Our target is a tetratricopeptide repeat protein from Nostoc sp., possibly a single domain of it.

Target sequence: MKQKPDDVVAYVRLAKLLSDQNKTEAALALFQQALKIEPSVQIYTDLGMWLLDIQKPEEAIAAFQEALRLNPGHQNAAQAFNKLQHNSHDR

Starting nanobody, numbered sequentially along the chain: QVQLQESGGGLVQAGGSLRLSCAASGTTSGIDYTGWYRQAPGKERELVAGIESGGSTDYADSVKSRFTISRDNAKNTVYLQMNSLKPEDTAVYYCAAQIYSRDFSSYWGQGTQVTVSS

The predicted pose of the binder on its target:
Amino acid sequence: MKQKPDDVVAYVRLAKLLSDQNKTEAALALFQQALKIEPSVQIYTDLGMWLLDIQKPEEAIAAFQEALRLNPGHQNAAQAFNKLQHNSHDR
Amino acid sequence: QVQLQESGGGLVQAGGSLRLSCAASGTTSGIDYTGWYRQAPGKERELVAGIESGGSTDYADSVKSRFTISRDNAKNTVYLQMNSLKPEDTAVYYCAAQIYSRDFSSYWGQGTQVTVSS
């Protein structure tokens, strides 16, 4: 399947619209398709933020880790990861 | 703190091989991921290969099958074996270690130059 960067952005935008309609399974599939086309720091970070919005913090941590593997200097992913680690380990 | 010392860079002819080493010292027991990154002039730094503490590896498509990342736990050293080198592999190569157990931390080596002549 031939893909352009514009196609990846459209998939992420559609995923967010579908999530607003409570179609979370369809939204996840679009994030996954976008990552197959172009695994990038921004898409992994967007996925992590979306997973937080739908109350899946363990999966969000994994997404932020993938972003940080690609770019360890990405501040937004690091800050989100740190916040979640404090919450997820709090007992 | 983790300190990383890279070695093994240099000048090599196209088709040749080099092995880069990333020796870790200091508080190394918590390292969750070690990656090799490269930056060519005018380009952004990119992940080349990485290895998890559990042994899983991943590679950039451009180096898949030509490069192999490995780890010697006894020496706290991660290696990048680079075979079939091409001029486009010319870059400064950095290793970086990542720790996830609490706050995210990363530690970088100084970089080692790899130059592949045609």

Every structure and outcome here is a computer prediction, untested by experiment.

## Variant 1

We begin with Glu52Ile+Tyr100Ser. The binder's Glu52, in CDR2, forms a salt bridge with target Arg69. Its Tyr100, in CDR3, rests against target Gln65 and Phe81, with a backbone hydrogen bond to Gln85.

In the prediction, this variant looks like a far worse binder than the start. No reliable pose emerges, and either the lost charge or the lost ring could be responsible.

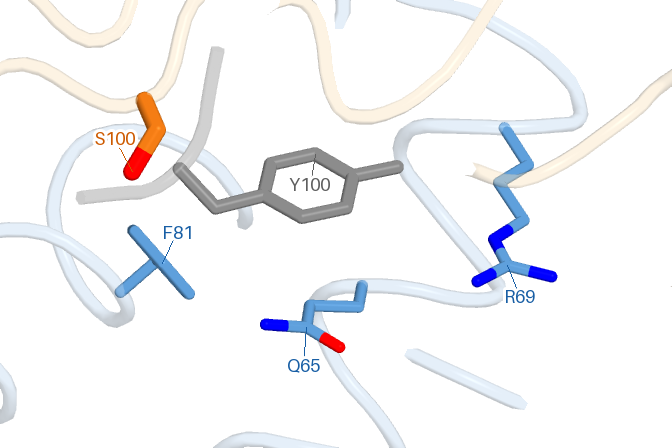
Tyr100Ser on the earlier pose, old side chain gray and new orange, with target Gln65, Arg69 and Phe81 blue. The close-ups each come from a single predicted structure, whose polar contacts are dashed; some don't hold up in repeat predictions, and the text doesn't count them.

## Variant 2

Next is Phe104Tyr, in CDR3. The phenylalanine lies against target Leu68, Pro72 and Phe81, and its backbone hydrogen-bonds to Asn82.

With this mutation, the binder is expected to underperform the start badly. It cannot be placed confidently, perhaps because a hydroxyl is awkward to accommodate on this nonpolar patch with the present loop.

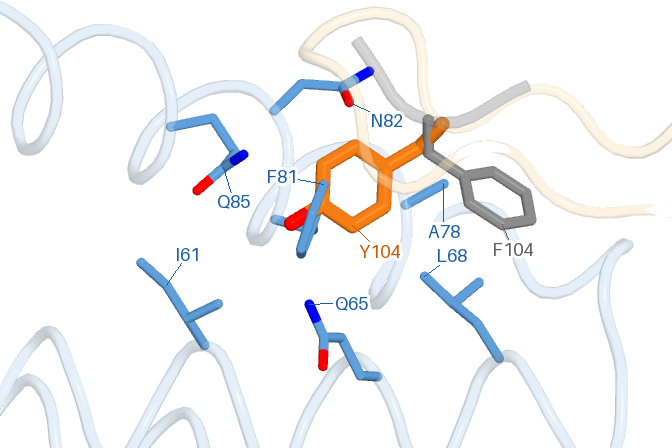
Phe104Tyr on the earlier pose, with target Leu68, Ala78 and Phe81.

## Variant 3

Tyr33Asn replaces a CDR1 ring that leans on target Arg69.

We get a much weaker predicted hit than the start, with no dependable pose. Asparagine probably cannot replace the broad surface that a ring offers arginine.

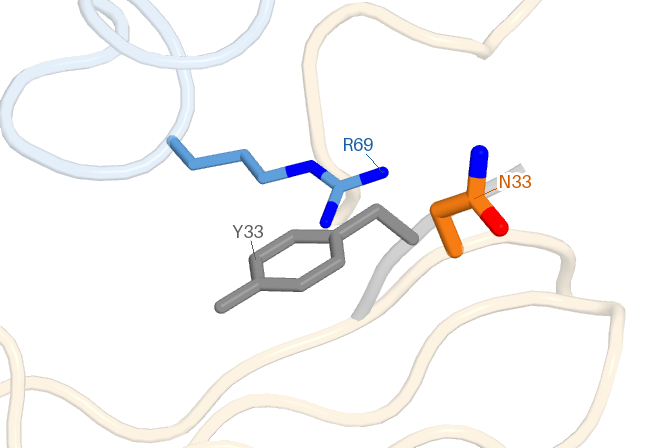
Tyr33Asn on the earlier pose, with target Arg69.

## Variant 4

Now take Asp103Ser+Phe104Leu. In CDR3, Asp103 touches target Asn82 and hydrogen-bonds to His86, while the binder's Phe104 covers the nonpolar patch.

Against the target, we see a large loss in computed affinity. The binding geometry is uncertain, and we cannot separate the two mutations' effects.

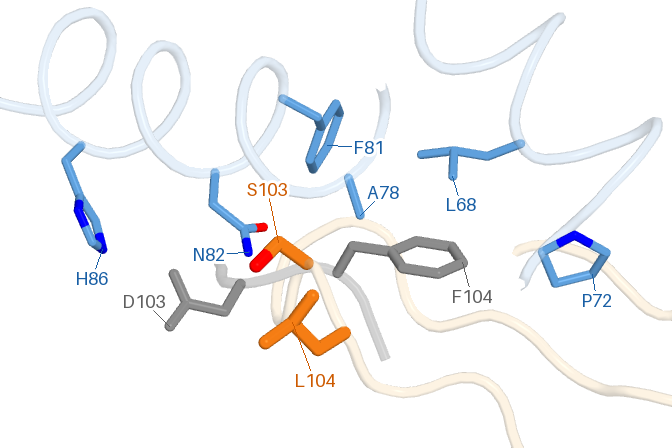
Asp103Ser+Phe104Leu on the earlier pose, with target Leu68, Phe81 and His86.

## Variant 5

Asp103Gly alone removes the side chain that meets target Asn82 and His86.

The modelled variant looks far worse than the start and has no convincing placement. Losing the hydrogen bond may matter, as may glycine's extra flexibility.

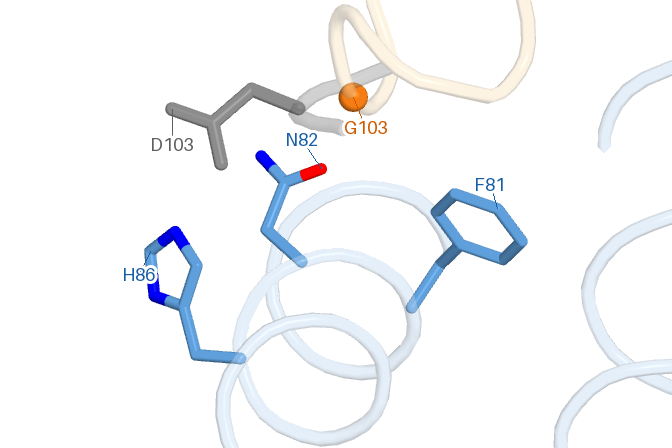
Asp103Gly on the earlier pose, with target Asn82 and His86.

## Variant 6

Tyr100Phe+Ser101Gly+Arg102Asn changes a stretch of CDR3. Tyr100 sits against target Gln65 and Phe81. The binder's Ser101 only grazes target Gln85, and its Arg102 skims target Phe81, Asn82 and Gln85.

With these mutations, the binder is predicted to outbind the start, and all three carry forward. Phe100 adds a contact with target Leu68, the backbone hydrogen bond to target Gln85 passes from position 100 to Gly101, and Asn102 makes only glancing contacts. Glycine may let a more hydrophobic ring settle in, but no single mutation can take the credit.

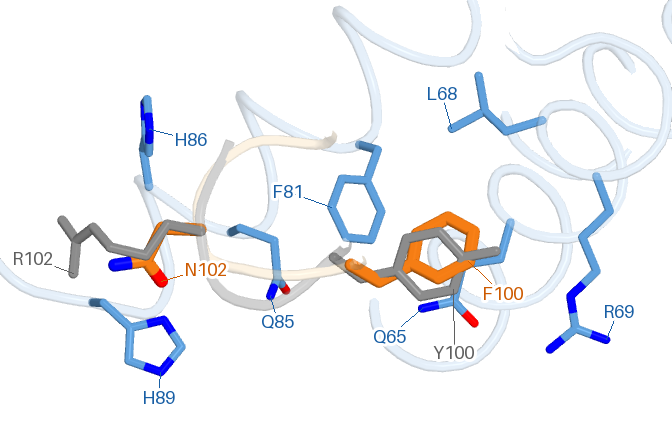
Tyr100Phe+Arg102Asn, with target Gln65, Leu68, Phe81 and Gln85.

## Variant 7

On that design we try Tyr33Glu+Gln98Ser+Ser106Tyr. Tyr33 contacts target Arg69. In CDR3, Gln98 hydrogen-bonds to target Leu68's backbone and touches Pro72, which the binder's Ser106 just brushes.

This is a much weaker predicted hit than the best design so far. Without a trustworthy pose, contacts cannot tell us why.

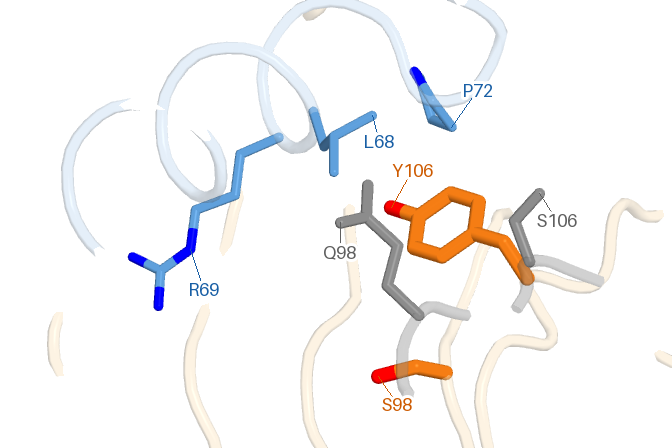
Gln98Ser+Ser106Tyr on the earlier pose, with target Leu68, Arg69 and Pro72.

## Variant 8

Asn102Tyr replaces a residue that only skims target Asn82, Gln85, His86 and His89.

Computed affinity falls sharply, and the placement becomes uncertain. Those faint contacts hardly explain it, though a rigid, bulky ring might disturb the loop.

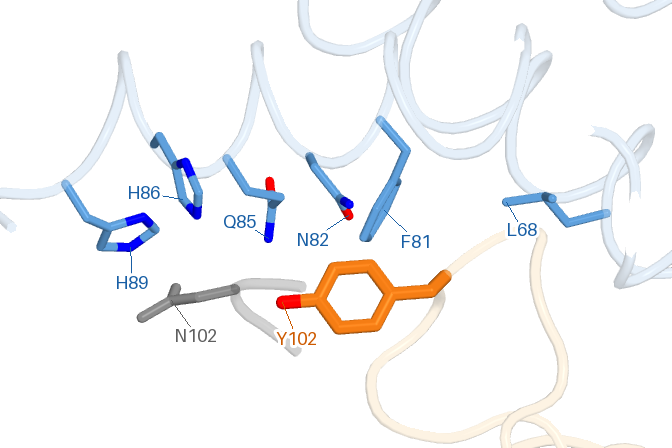
Asn102Tyr on the earlier pose, with target Gln85, His86 and His89.

## Variant 9

Consider Phe100Val+Asp103Thr+Ser106Glu. The old residues meet, respectively, the target's Gln65, Leu68 and Phe81; its Asn82 and His86; and, faintly, its Pro72.

The variant looks far worse in prediction than the best design so far, with no clear pose. Removing the ring or the aspartate plausibly contributes.

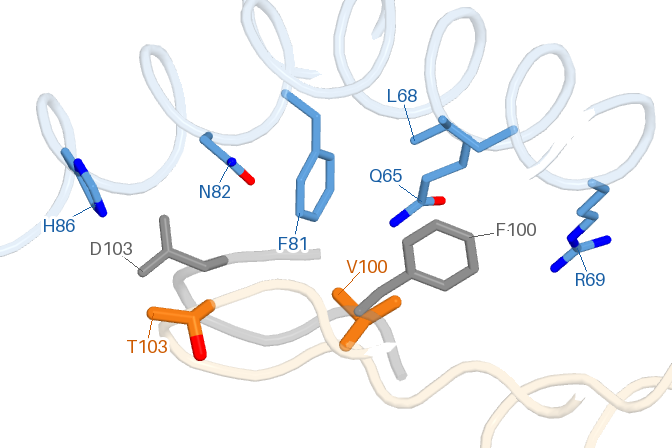
Phe100Val+Asp103Thr on the earlier pose, with target Leu68, Phe81 and His86.

## Variant 10

Phe100Leu+Asn102Asp replaces the ring on target Leu68 and Phe81 and the amide near target His86.

Carrying this pair, the binder is expected to fall far behind the best design so far. No pose is reliable. Leucine may fit less well than a flat ring, or the added charge may be unwelcome.

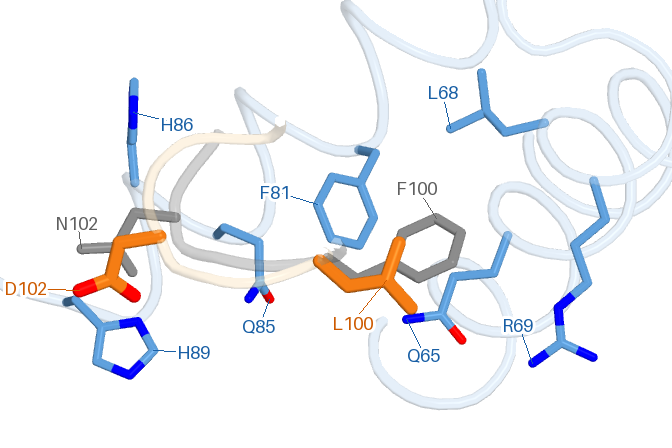
Phe100Leu+Asn102Asp on the earlier pose, with target Leu68, Phe81 and His86.

## Variant 11

Glu52Asp+Asp103Ser alters the binder's salt bridge to target Arg69 and its hydrogen bond to target His86.

The prediction is a much weaker hit than the best design so far, with no settled geometry. The glycine variant makes losing Asp103 a suspect, though the shorter acid at 52 could contribute.

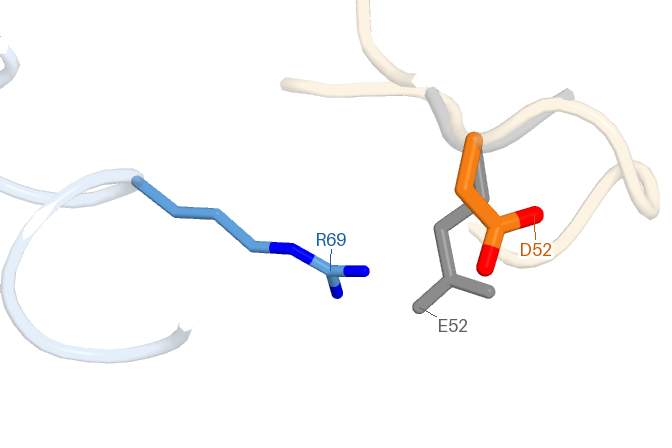
Glu52Asp on the earlier pose, with target Arg69.

## Variant 12

Phe100Glu+Asp103Asn+Phe104Met replaces both rings on target Leu68 and Phe81, along with the partner of target His86.

Predicted affinity drops steeply, and no credible pose remains. A charge beside that nonpolar surface is probably costly, although its effect is not isolated.

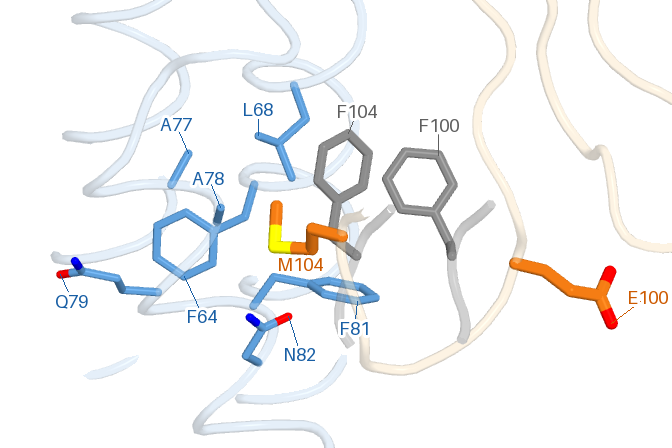
Phe100Glu+Phe104Met on the earlier pose, with target Leu68, Ala78 and Phe81.

## Variant 13

Phe100Ser+Ser106Arg changes the ring against target Gln65, Leu68 and Phe81, and the serine grazing target Pro72.

As modelled, this looks like a far worse binder than the best design so far. Its placement is unresolved, so lost packing and crowding by arginine both remain possible causes.

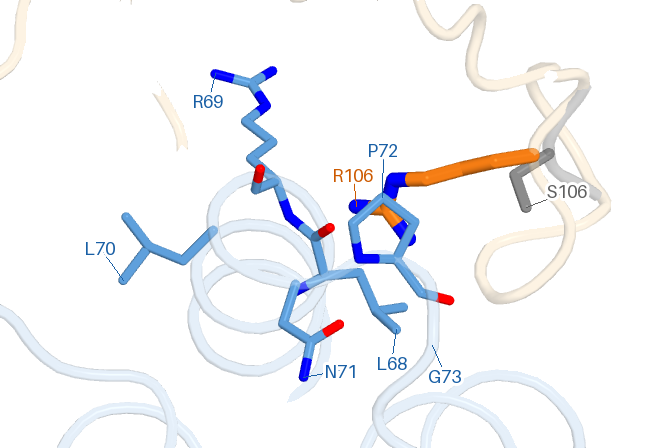
Ser106Arg on the earlier pose, with target Arg69, Asn71 and Pro72.

## Variant 14

Asn102Arg+Ser106Ala changes two lightly engaged residues, one near target His86 and His89, the other near target Pro72.

With both included, the binder is predicted to outbind the best design so far, and we keep them. Arg102 lies against target His86 and His89, makes a backbone hydrogen bond to His86 and forms a salt bridge with target Asp90. Ala106 still hardly reaches the target. The contacts point to arginine, without isolating it. It made little contact in the starting design, so the altered loop may present it differently.

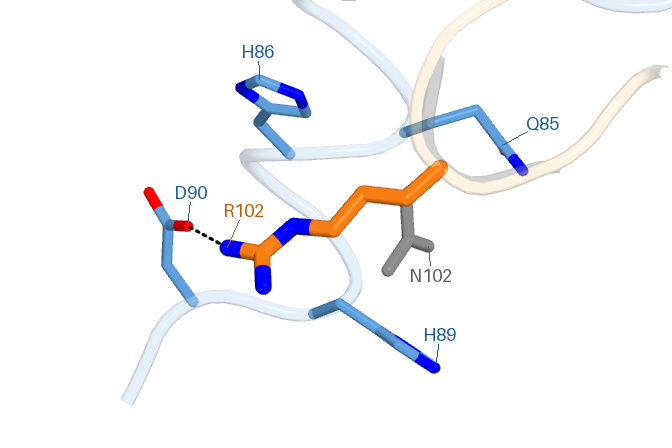
Asn102Arg, with target His86, His89 and Asp90.

## Variant 15

We move to Tyr33Trp+Gln98Leu+Gly101Asp. Tyr33 meets target Arg69, Gln98 meets target Leu68 and Pro72, and Gly101's backbone bonds to target Gln85.

This makes a much weaker computed hit than the best design so far. With no dependable structure, we cannot assign the cause.

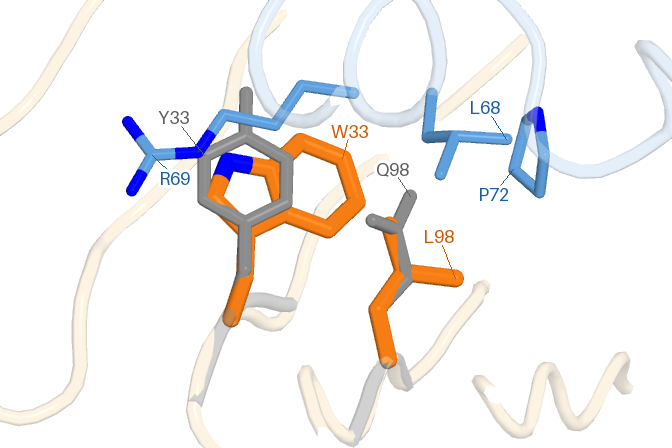
Tyr33Trp+Gln98Leu on the earlier pose, with target Leu68, Arg69 and Pro72.

## Variant 16

Phe104Tyr returns in the revised loop, where phenylalanine still covers target Leu68, Pro72 and Phe81.

Predicted affinity is about unchanged, so phenylalanine stays. Tyrosine retains those contacts, reaches target Ala78 and hydrogen-bonds to Pro72's backbone, but the binder's Asp103 loses its packing against target Asn82. These effects may cancel. Compare variant 2: tolerance for this hydroxyl seems to depend on the surrounding loop.

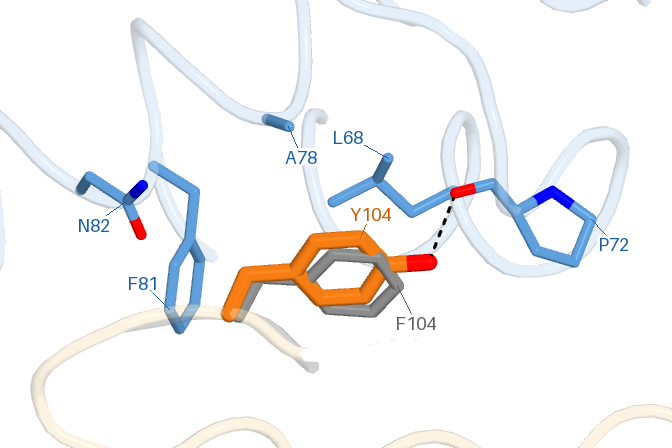
Phe104Tyr, with target Pro72, Ala78, Phe81 and Asn82.

## Variant 17

In Gln98Phe+Arg102Ser+Asp103His, the outgoing residues bond to the target's Leu68 backbone, Asp90 and His86, respectively.

The variant looks like a far worse predicted binder than the best design so far. Phe98 contacts target Arg69 and Pro72, but those polar bonds vanish. The binder's framework Tyr37 and Leu47 also lose their packing against target Pro72 and Leu70. Together, these losses probably outweigh the new ring's contribution.

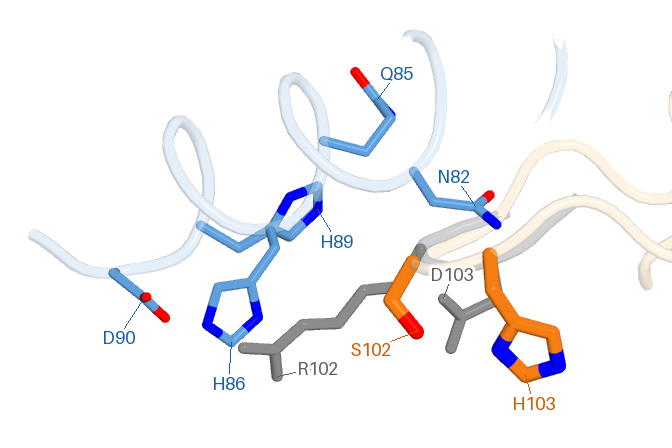
Arg102Ser+Asp103His, with target Asn82, His86 and Asp90.

## Variant 18

Gln98Leu alone replaces the glutamine that bonds to target Leu68's backbone and touches Pro72.

With leucine here, the binder is expected to outbind the best design so far, and we keep it. Leu98 nestles against target Arg69 and Pro72, and the binder's Phe100 now reaches Arg69 too, while its Glu52 loses that contact and salt bridge. Better nonpolar packing apparently outweighs the lost polar bonds. Variant 15's drop therefore probably involved its other mutations.

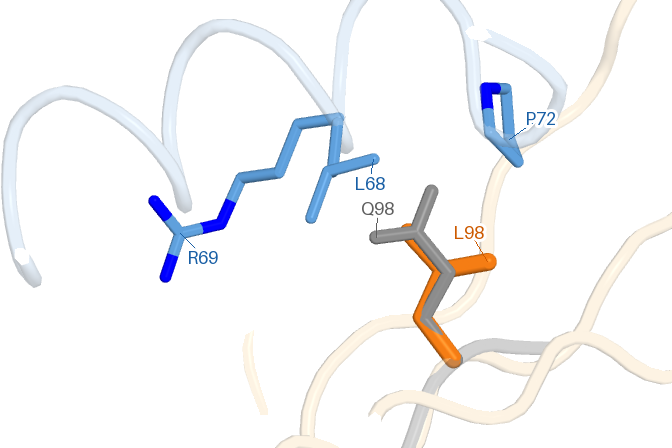
Gln98Leu, with target Leu68, Arg69 and Pro72.

## What the predictions favor

The overall best design carries Gln98Leu+Tyr100Phe+Ser101Gly+Ser106Ala, with position 102 back to arginine. It is predicted to bind far better than the start, through a confidently modelled interface.

Final sequence: QVQLQESGGGLVQAGGSLRLSCAASGTTSGIDYTGWYRQAPGKERELVAGIESGGSTDYADSVKSRFTISRDNAKNTVYLQMNSLKPEDTAVYYCAALIFGRDFSAYWGQGTQVTVSS

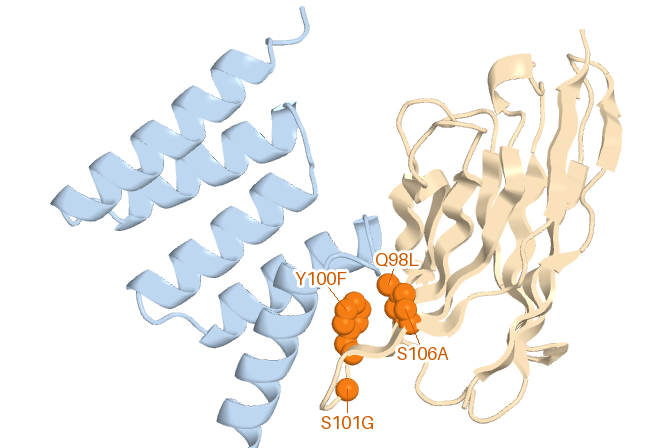
The final complex, target pale blue and binder pale orange, with side chains that differ from the start as orange spheres.

The predictions favor a hydrophobic CDR3 core: Phe100 and Phe104 over target Leu68 and Phe81, and Leu98 against target Arg69 and Pro72. Around it, the binder's Tyr33 supplies a ring for target Arg69, while framework Tyr37, Leu47 and Trp108, never varied, contact the target from Arg69 to Pro72.

At the polar edge, they favor Asp103 and Arg102 facing target His86, although the salt bridge to target Asp90 is absent from the final model. Small residues at binder positions 101 and 106 accompany gains, but neither is tested alone. The binder's Glu52 ends up near the like-charged target Glu66, so its value is uncertain.

The predictions argue against removing Asp103's side chain, shrinking Tyr33 or putting tyrosine at 102. Every variant without a ring at 100 or 104 also fares badly, though always alongside other mutations, so the safer choice is to keep both aromatic.